Client: A lone tryptophan sits in the site on my target, an archaeal DUF2098 family protein, and I have an antibody Fv designed against that surface.

The target sequence is: MKVGDYAKYKNTGTIGKILDIKVEDDVTWALLDTYNLYYDITALEEAEPGEYRVVADKEKGLEEQLEELEKMKQTLEEVEKAISRITPSGT

The starting design is: VH: EVQLVESGGGLVQPGGSLRLSCAASGFTISDYSIHWVRQAPGKGLEWVAYINPAGGSTSYADSVKGRFTISADTSKNTAYLQMNSLRAEDTAVYYCARVLLKGSNLAYFEYWGQGTLVTVSS VL: DIQMTQSPSSLSASVGDRVTITCRASQSIYFFLAWYQQKPGKAPKLLIYSASNLFSGVPSRFSGSRSGTDFTLTISSLQPEDFATYYCQQDRSYPLTFGQGTKVEIK

This is the structural model for those sequences.
Amino acid sequence: MKVGDYAKYKNTGTIGKILDIKVEDDVTWALLDTYNLYYDITALEEAEPGEYRVVADKEKGLEEQLEELEKMKQTLEEVEKAISRITPSGT
Amino acid sequence: EVQLVESGGGLVQPGGSLRLSCAASGFTISDYSIHWVRQAPGKGLEWVAYINPAGGSTSYADSVKGRFTISADTSKNTAYLQMNSLRAEDTAVYYCARVLLKGSNLAYFEYWGQGTLVTVSS
Amino acid sequence: DIQMTQSPSSLSASVGDRVTITCRASQSIYFFLAWYQQKPGKAPKLLIYSASNLFSGVPSRFSGSRSGTDFTLTISSLQPEDFATYYCQQDRSYPLTFGQGTKVEIK
């Protein structure tokens, strides 16, 4: 995936255009235009331009953006909890 | 219009107790996580505690754990911070604050009260 | 616990100047960071959430960015009403922690 491609967030079905890609936290992040949020690229799948055109005119509210952000945070917390059970940190 | 109003601050001796109230209007207090954040005179902000509406779960900063208790009374639309065994370092303005999103664990604070001063004199 | 270190502690600038405030996290917090403005005798006001998202009603001269564990609040053209103390706050893990604050004085 690269800037200008269309992507779909698997967890919520959000479709957006990739505006930026950067590597932080040993994760490749992609900024989608829909909510102006960075997504882990491994949680994205390719989307068709036609799918994006269907959603591009729809209104995007603050509540929907925050729900998306919370889903992302919950996912990170679940992964870290699972890692902690496998490799408990005493330090 | 969403508002939070703190009350119950005052002067108290070390080892004493106070109960702070956070009266909410314009929303149902049990729908949002409510946090207490304090600010010592001339100092920065310090998170103190929260109560989460889902199941009423609570959490506390280590500096107050075992001494402070956060609770809520839905019938009065009010959250409380019971402060016991007060120390000089607890002297601060205490704010209650509400998170952005109903039912959410995201701790970004859109609404704050005006604060209530707690002074613990030695 | 995650430590948030702000710099500078204070600065003076003229109206129209570009002002930059930095906040460093002691470990990765991803993008779970907010910026607040606090004026004397008032409660803090939310400016930015999730590192770079401008909160509703906040002037567009405010922006936020992230580079690793370094977060930046920028005021593109300082206005007289921007005299305040600014705090970052991480929302990655409990306990929630704030930076120590940056006081912005207008010449």

How do they meet?

Consultant: Every structure and outcome here is a computed prediction, not a laboratory measurement. Numbering runs sequentially along each chain; antibody residues carry VH or VL, and unprefixed ones are the target's.

That tryptophan, W29, lies on a strand, with VL Y30 and VL F31 against it. Other VL residues hold nearby E24 and D25. The rest of the site is largely helical, from L62 to E80, where CDR-H3 and VL share a run of leucines bordered by charged side chains. The starting Fv is our working design until a mutant beats it.

Client: What does VL F55->L do?

Consultant: It comes out about level in the prediction. The phenylalanine only grazes L62 and the leucine makes no lasting contact, so little seems to be at stake. The working design stays as it is.

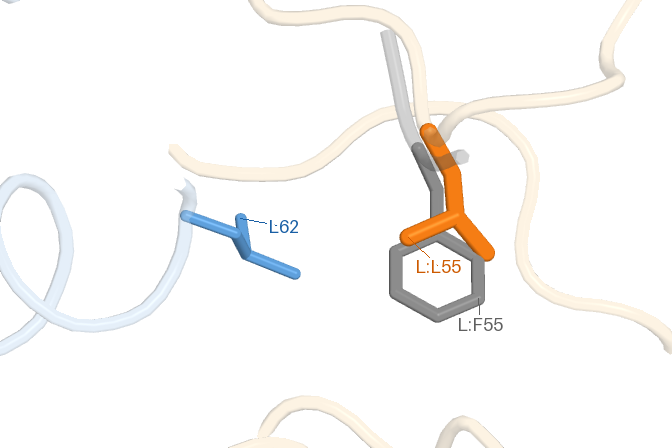
VL F55->L is shown near target L62, with the old side chain gray, the new one orange and the target blue. Each close-up shows one of several predicted models, with close polar atoms joined by dashes; the text follows the consensus of the predictions, so the two can differ.

Client: And VH L106->Y?

Consultant: That design is predicted to bind far more weakly and is dropped. The CDR-H3 leucine nestles against L66, L69 and E70, whereas the tyrosine version has no reliable bound arrangement. The larger ring may not fit against the helix.

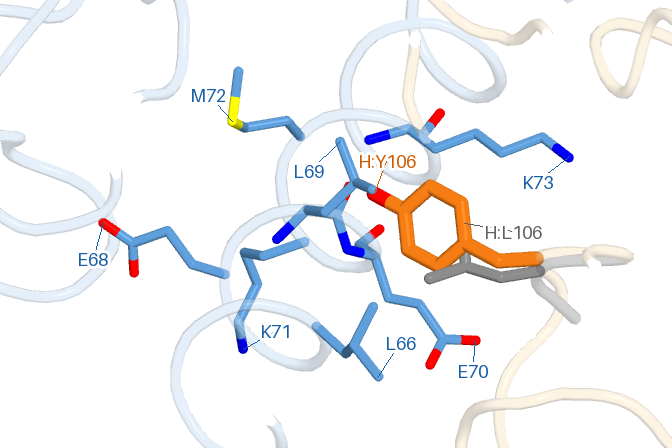
VH L106->Y is overlaid on the earlier design's pose, beside target L66, L69, E70 and K73.

Client: What about VL R92->W?

Consultant: It is predicted to bind more tightly and becomes the working design. The CDR-L3 arginine forms a salt bridge with E80; tryptophan gives that up and lies along K73, L76, E77 and E80. Lysine and glutamate have nonpolar stems beneath their charged tips, and covering those along with a leucine plausibly outweighs the charge pair.

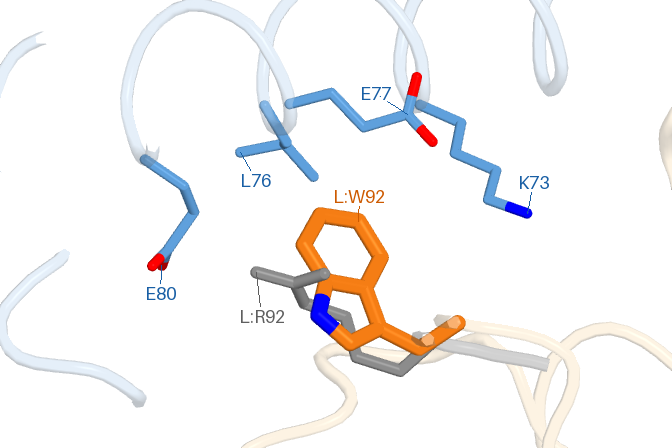
VL R92->W is shown with target K73, L76, E77 and E80.

Client: How does VH G103->K + VL Y30->I + VL F31->T fare?

Consultant: It falls far behind in the prediction. VH G103 has no stable contact to lose, but in CDR-L1, VL Y30 rests on D25, W29, L76 and E80 and hydrogen-bonds to E80, while VL F31 covers W29 and Y38. The mutant cannot be placed with confidence. I suspect the loss of both rings around W29, though no mutation is isolated.

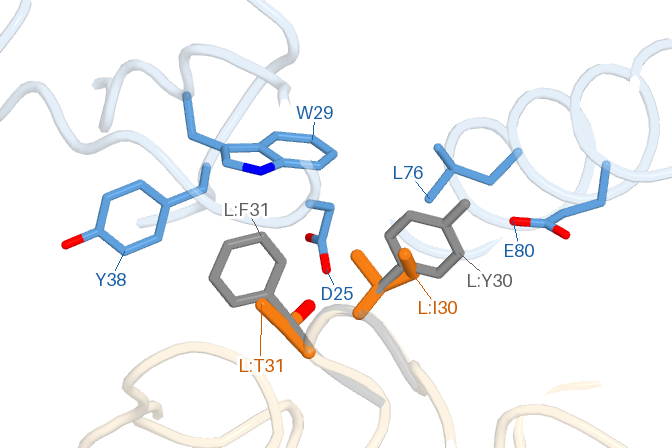
VL Y30->I + VL F31->T is overlaid on the earlier pose, among target D25, W29, Y38, L76 and E80.

Client: And VH L106->W + VL Y49->H + VL W92->Y?

Consultant: Predicted binding is much weaker, with no dependable pose. This disturbs the VH L106 contact, the VL W92 patch and framework residue VL Y49, which lies against L62, Q65 and L66 and hydrogen-bonds to Q65. A bulky ring at VH 106 echoes the earlier tyrosine, but any of the three could contribute.

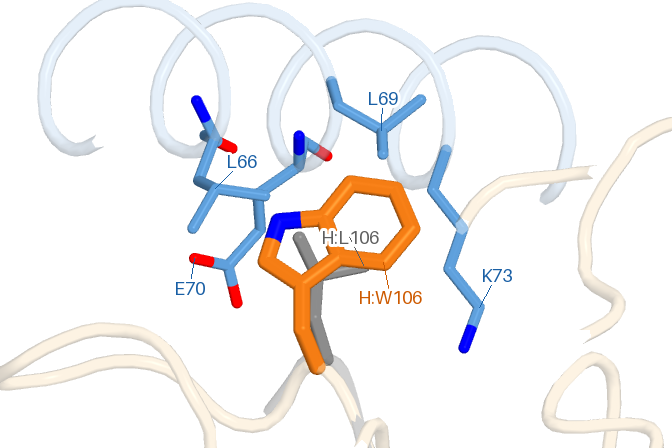
VH L106->W is superimposed on the earlier pose, with target L66, L69, E70 and K73.

Client: What does VL F55->L do now that VL W92 is present?

Consultant: The prediction is again essentially a tie. The faint touch on L62 disappears at no evident cost, and the working design keeps phenylalanine.

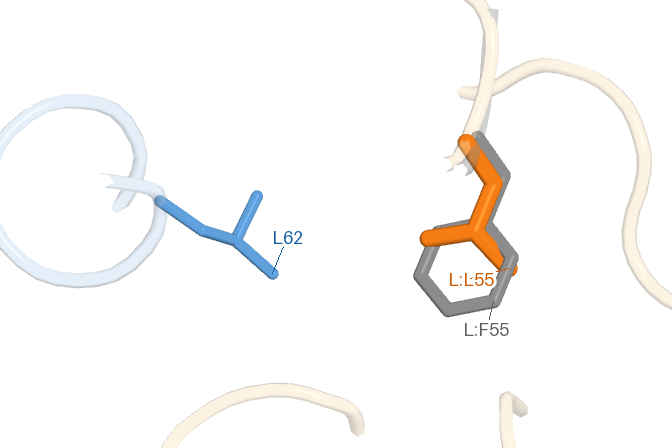
VL F55->L is shown beside target L62.

Client: What of VH L106->R + VL Y49->F + VL S50->N?

Consultant: It comes out far behind in the prediction. Arginine puts a charge where leucine meets L66 and L69, phenylalanine lacks the tyrosine hydroxyl available to bond with Q65, and asparagine enlarges a serine that just brushes L37 and L69. Without a trustworthy pose, I cannot say which matters most.

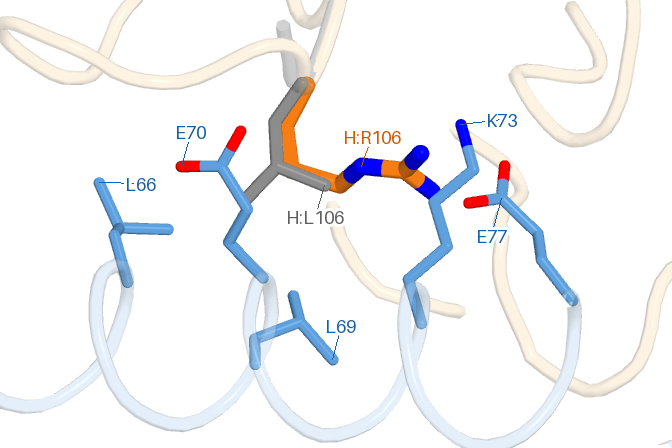
VH L106->R is overlaid on the earlier pose, near target L66, L69, E70, K73 and E77.

Client: And VH L106->R + VL N53->L?

Consultant: This one is predicted to bind more weakly. Arginine still meets L69 and gains a salt bridge to E70, but it leaves L66 and presses near the like charge of K73. Neighboring VH S104 and VH N105 lose their hydrogen bonds to E70. In CDR-L2, leucine merely rests on N36, where asparagine bonds to both N36 and Q65. The new salt bridge apparently cannot repay these losses, and the working design stands.

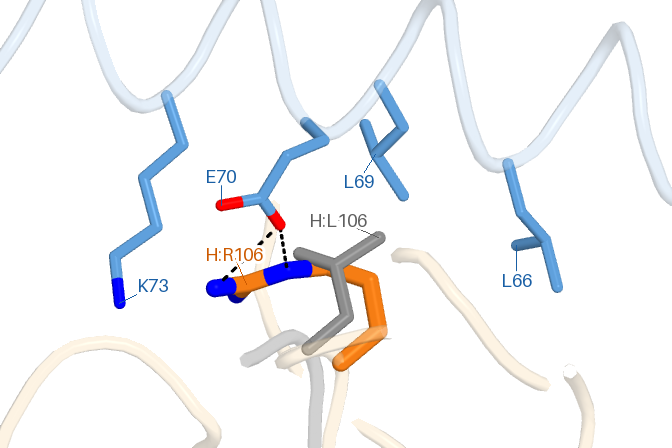
VH L106->R is shown with target L66, L69, E70 and K73.

Client: How about VL S28->V + VL Y30->L?

Consultant: The prediction puts it far behind. Valine touches D25 but cannot make serine's hydrogen bond to it. Leucine keeps W29 and L76 but loses the tyrosine's contacts with D25 and E80, including the E80 hydrogen bond. These acidic residues seem to favor hydroxyl partners.

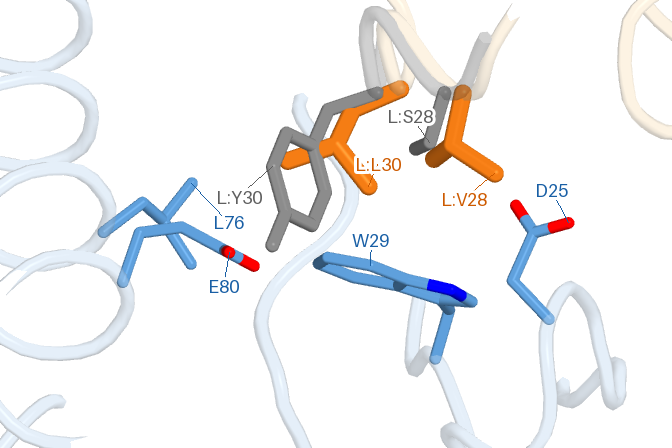
VL S28->V + VL Y30->L is shown with target D25, W29, L76 and E80.

Client: And VL Y30->F + VL D91->F?

Consultant: It is predicted to bind far more weakly. VL F30 retains most of the packing but not the bond to E80. VL D91 holds K73 through a salt bridge and a backbone hydrogen bond, while phenylalanine there hardly reaches it. VL N53 also loses bonds to N36 and Q65. Lost polar pairing is a likely cause, though I cannot divide it between the mutations.

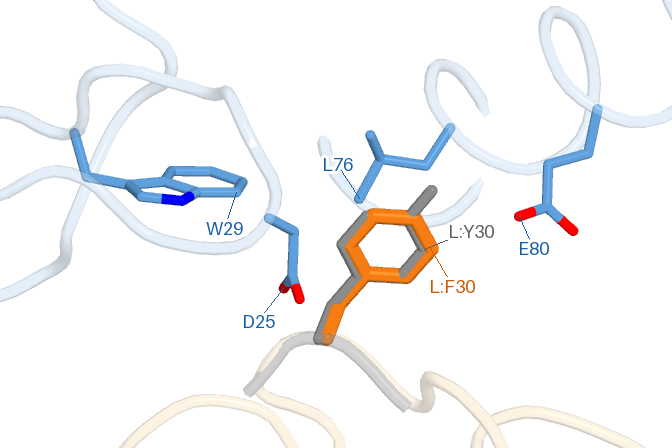
VL Y30->F is shown among target D25, W29, L76 and E80.

Client: What happens with VH L100->F + VL Y30->L?

Consultant: It trails by a wide margin in the prediction, with no reliable placement. VH L100 normally sits on L66, where a ring might crowd the helix. Replacing VL Y30 is also suspect, as in the earlier combinations. The working design still carries only VL R92->W.

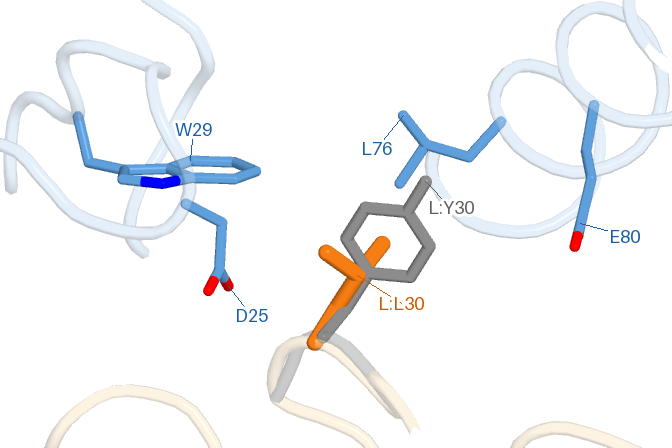
VL Y30->L is superimposed on the earlier pose, with target D25, W29, L76 and E80.

Client: And VH L101->G + VH G103->S + VH S104->N?

Consultant: It comes out ahead in the prediction, and all three enter the working design. Glycine surrenders most of the leucine's contact with E63, L66 and E67. The new VH S103 takes over hydrogen bonding to E70, which VH N104 only skims. Meanwhile VH L100 reaches L62 as VL Y49 leaves it, and VH N105 adds packing on E70 and a backbone hydrogen bond with K73. Glycine's flexibility may let CDR-H3 settle differently, but the gain belongs to the set.

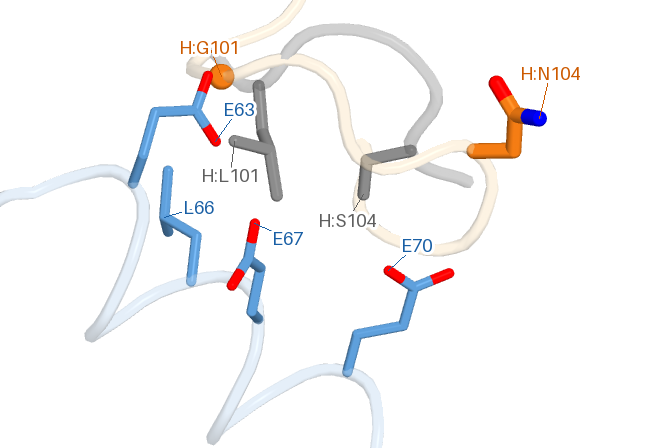
VH L101->G + VH S104->N is shown with target E63, L66, E67 and E70.

Client: What about VH N104->S + VL S52->N?

Consultant: Predicted binding is tighter, so both are carried forward. VH 104 only skims E70 with either residue. At VL 52, a glancing touch on N36 becomes a backbone hydrogen bond, and VL F31 picks up K22. The contacts point toward the VL mutation, without isolating it.

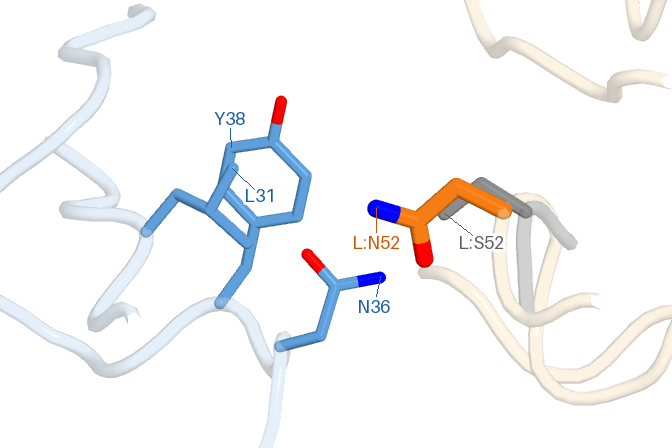
VL S52->N is shown near target L31, N36 and Y38.

Client: And VH S104->Y + VL N52->L + VL N53->E?

Consultant: That design lands far behind in the prediction. Tyrosine, like serine, scarcely meets E70. Leucine trades the N36 bond for packing on Y38, and framework VL R66 loses its backbone bond with K22. Glutamate still bonds to N36 and Q65, but no longer to the N36 backbone. Asparagine can both donate and accept hydrogen bonds, which may be why it suits this strand.

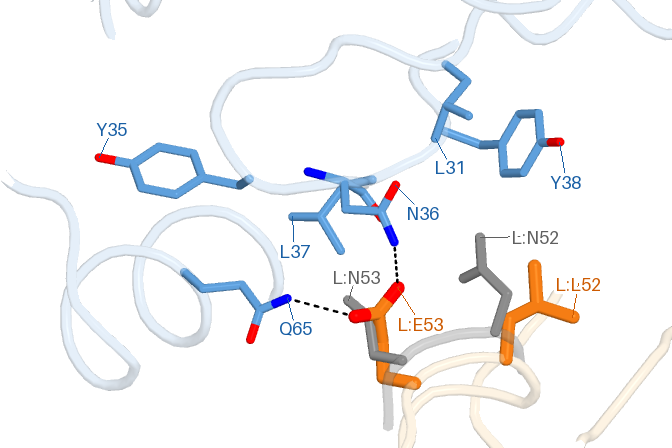
VL N52->L + VL N53->E is shown with target Y35, N36, L37, Y38 and Q65.

Client: How does VH S104->K + VL F31->Y + VL Y49->S do?

Consultant: It is predicted to bind much more weakly, and no convincing pose emerges. Serine removes the ring lying on Q65 and L66, tyrosine adds a hydroxyl where VL F31 meets K22, W29 and Y38, and lysine replaces a marginal contact with E70. Losing VL Y49 is a plausible cause, but the contacts cannot settle it.

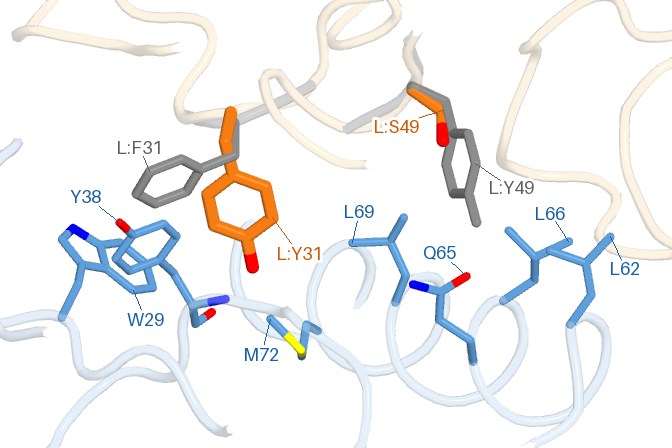
VL F31->Y + VL Y49->S is overlaid on the earlier pose, with target W29, Y38, L62, Q65 and L66.

Client: And VH G101->L + VL N52->S + VL W92->R?

Consultant: It comes out far behind the working design in the prediction. These reversions restore leucine's packing on E63, L66 and E67 and arginine's salt bridge to E80. They forfeit the tryptophan's broad patch, the VL N52 bond with N36, and the contacts of VH L100 with L62 and VH N105 with K73. That is consistent with the earlier gains.

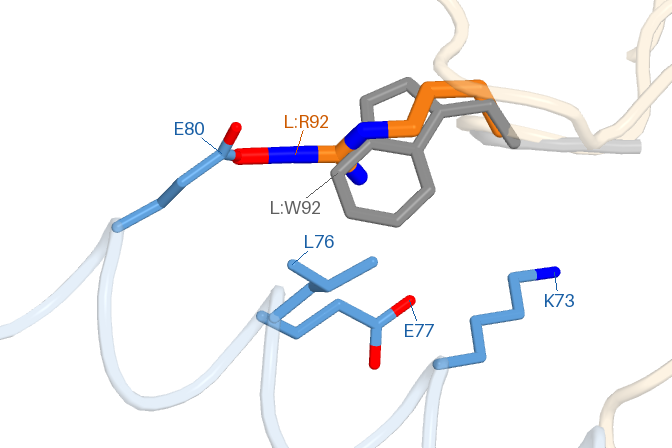
VL W92->R is shown with target K73, L76, E77 and E80.

Client: Which design is best overall?

Consultant: The one carrying VH L101->G + VH G103->S + VL S52->N + VL R92->W, with VH 104 back at serine. It is predicted to bind far more tightly than the start, with a confidently modelled interface.

Its sequence is: VH: EVQLVESGGGLVQPGGSLRLSCAASGFTISDYSIHWVRQAPGKGLEWVAYINPAGGSTSYADSVKGRFTISADTSKNTAYLQMNSLRAEDTAVYYCARVLGKSSNLAYFEYWGQGTLVTVSS VL: DIQMTQSPSSLSASVGDRVTITCRASQSIYFFLAWYQQKPGKAPKLLIYSANNLFSGVPSRFSGSRSGTDFTLTISSLQPEDFATYYCQQDWSYPLTFGQGTKVEIK

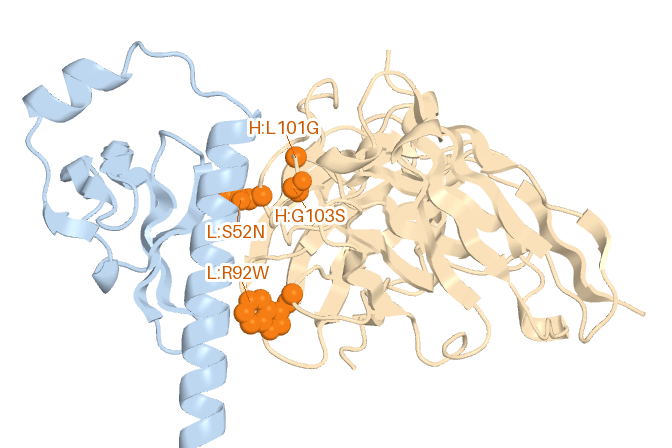
The whole final complex shows the target in pale blue and the binder in pale orange, with side chains that differ from the start as orange spheres.

Client: So what does this target want from a binder?

Consultant: Along the helix, the predictions favor leucine at VH 106 against L66 and L69, and tryptophan at VL 92 across K73 to E80; single mutations support both. VH L100, VL F32 and VL Y49 add packing, VL D91 supplies an acid for K73, and VH N105 bonds with E70 and K73. Glycine at VH 101 and serine at VH 103 are favored together.

Around the strands, where the evidence comes from combined mutations, they favor VL Y30 and VL F31 as rings against W29, hydroxyls at VL 28 and VL 30 for D25 and E80, and asparagines at VL 52 and VL 53 for N36. Framework VL R66 pairs with D25.

They disfavor bulky or charged replacements at VH 106, and combinations that exchange those hydrogen-bonding or salt-bridging partners of D25, N36 and K73 for hydrophobic side chains.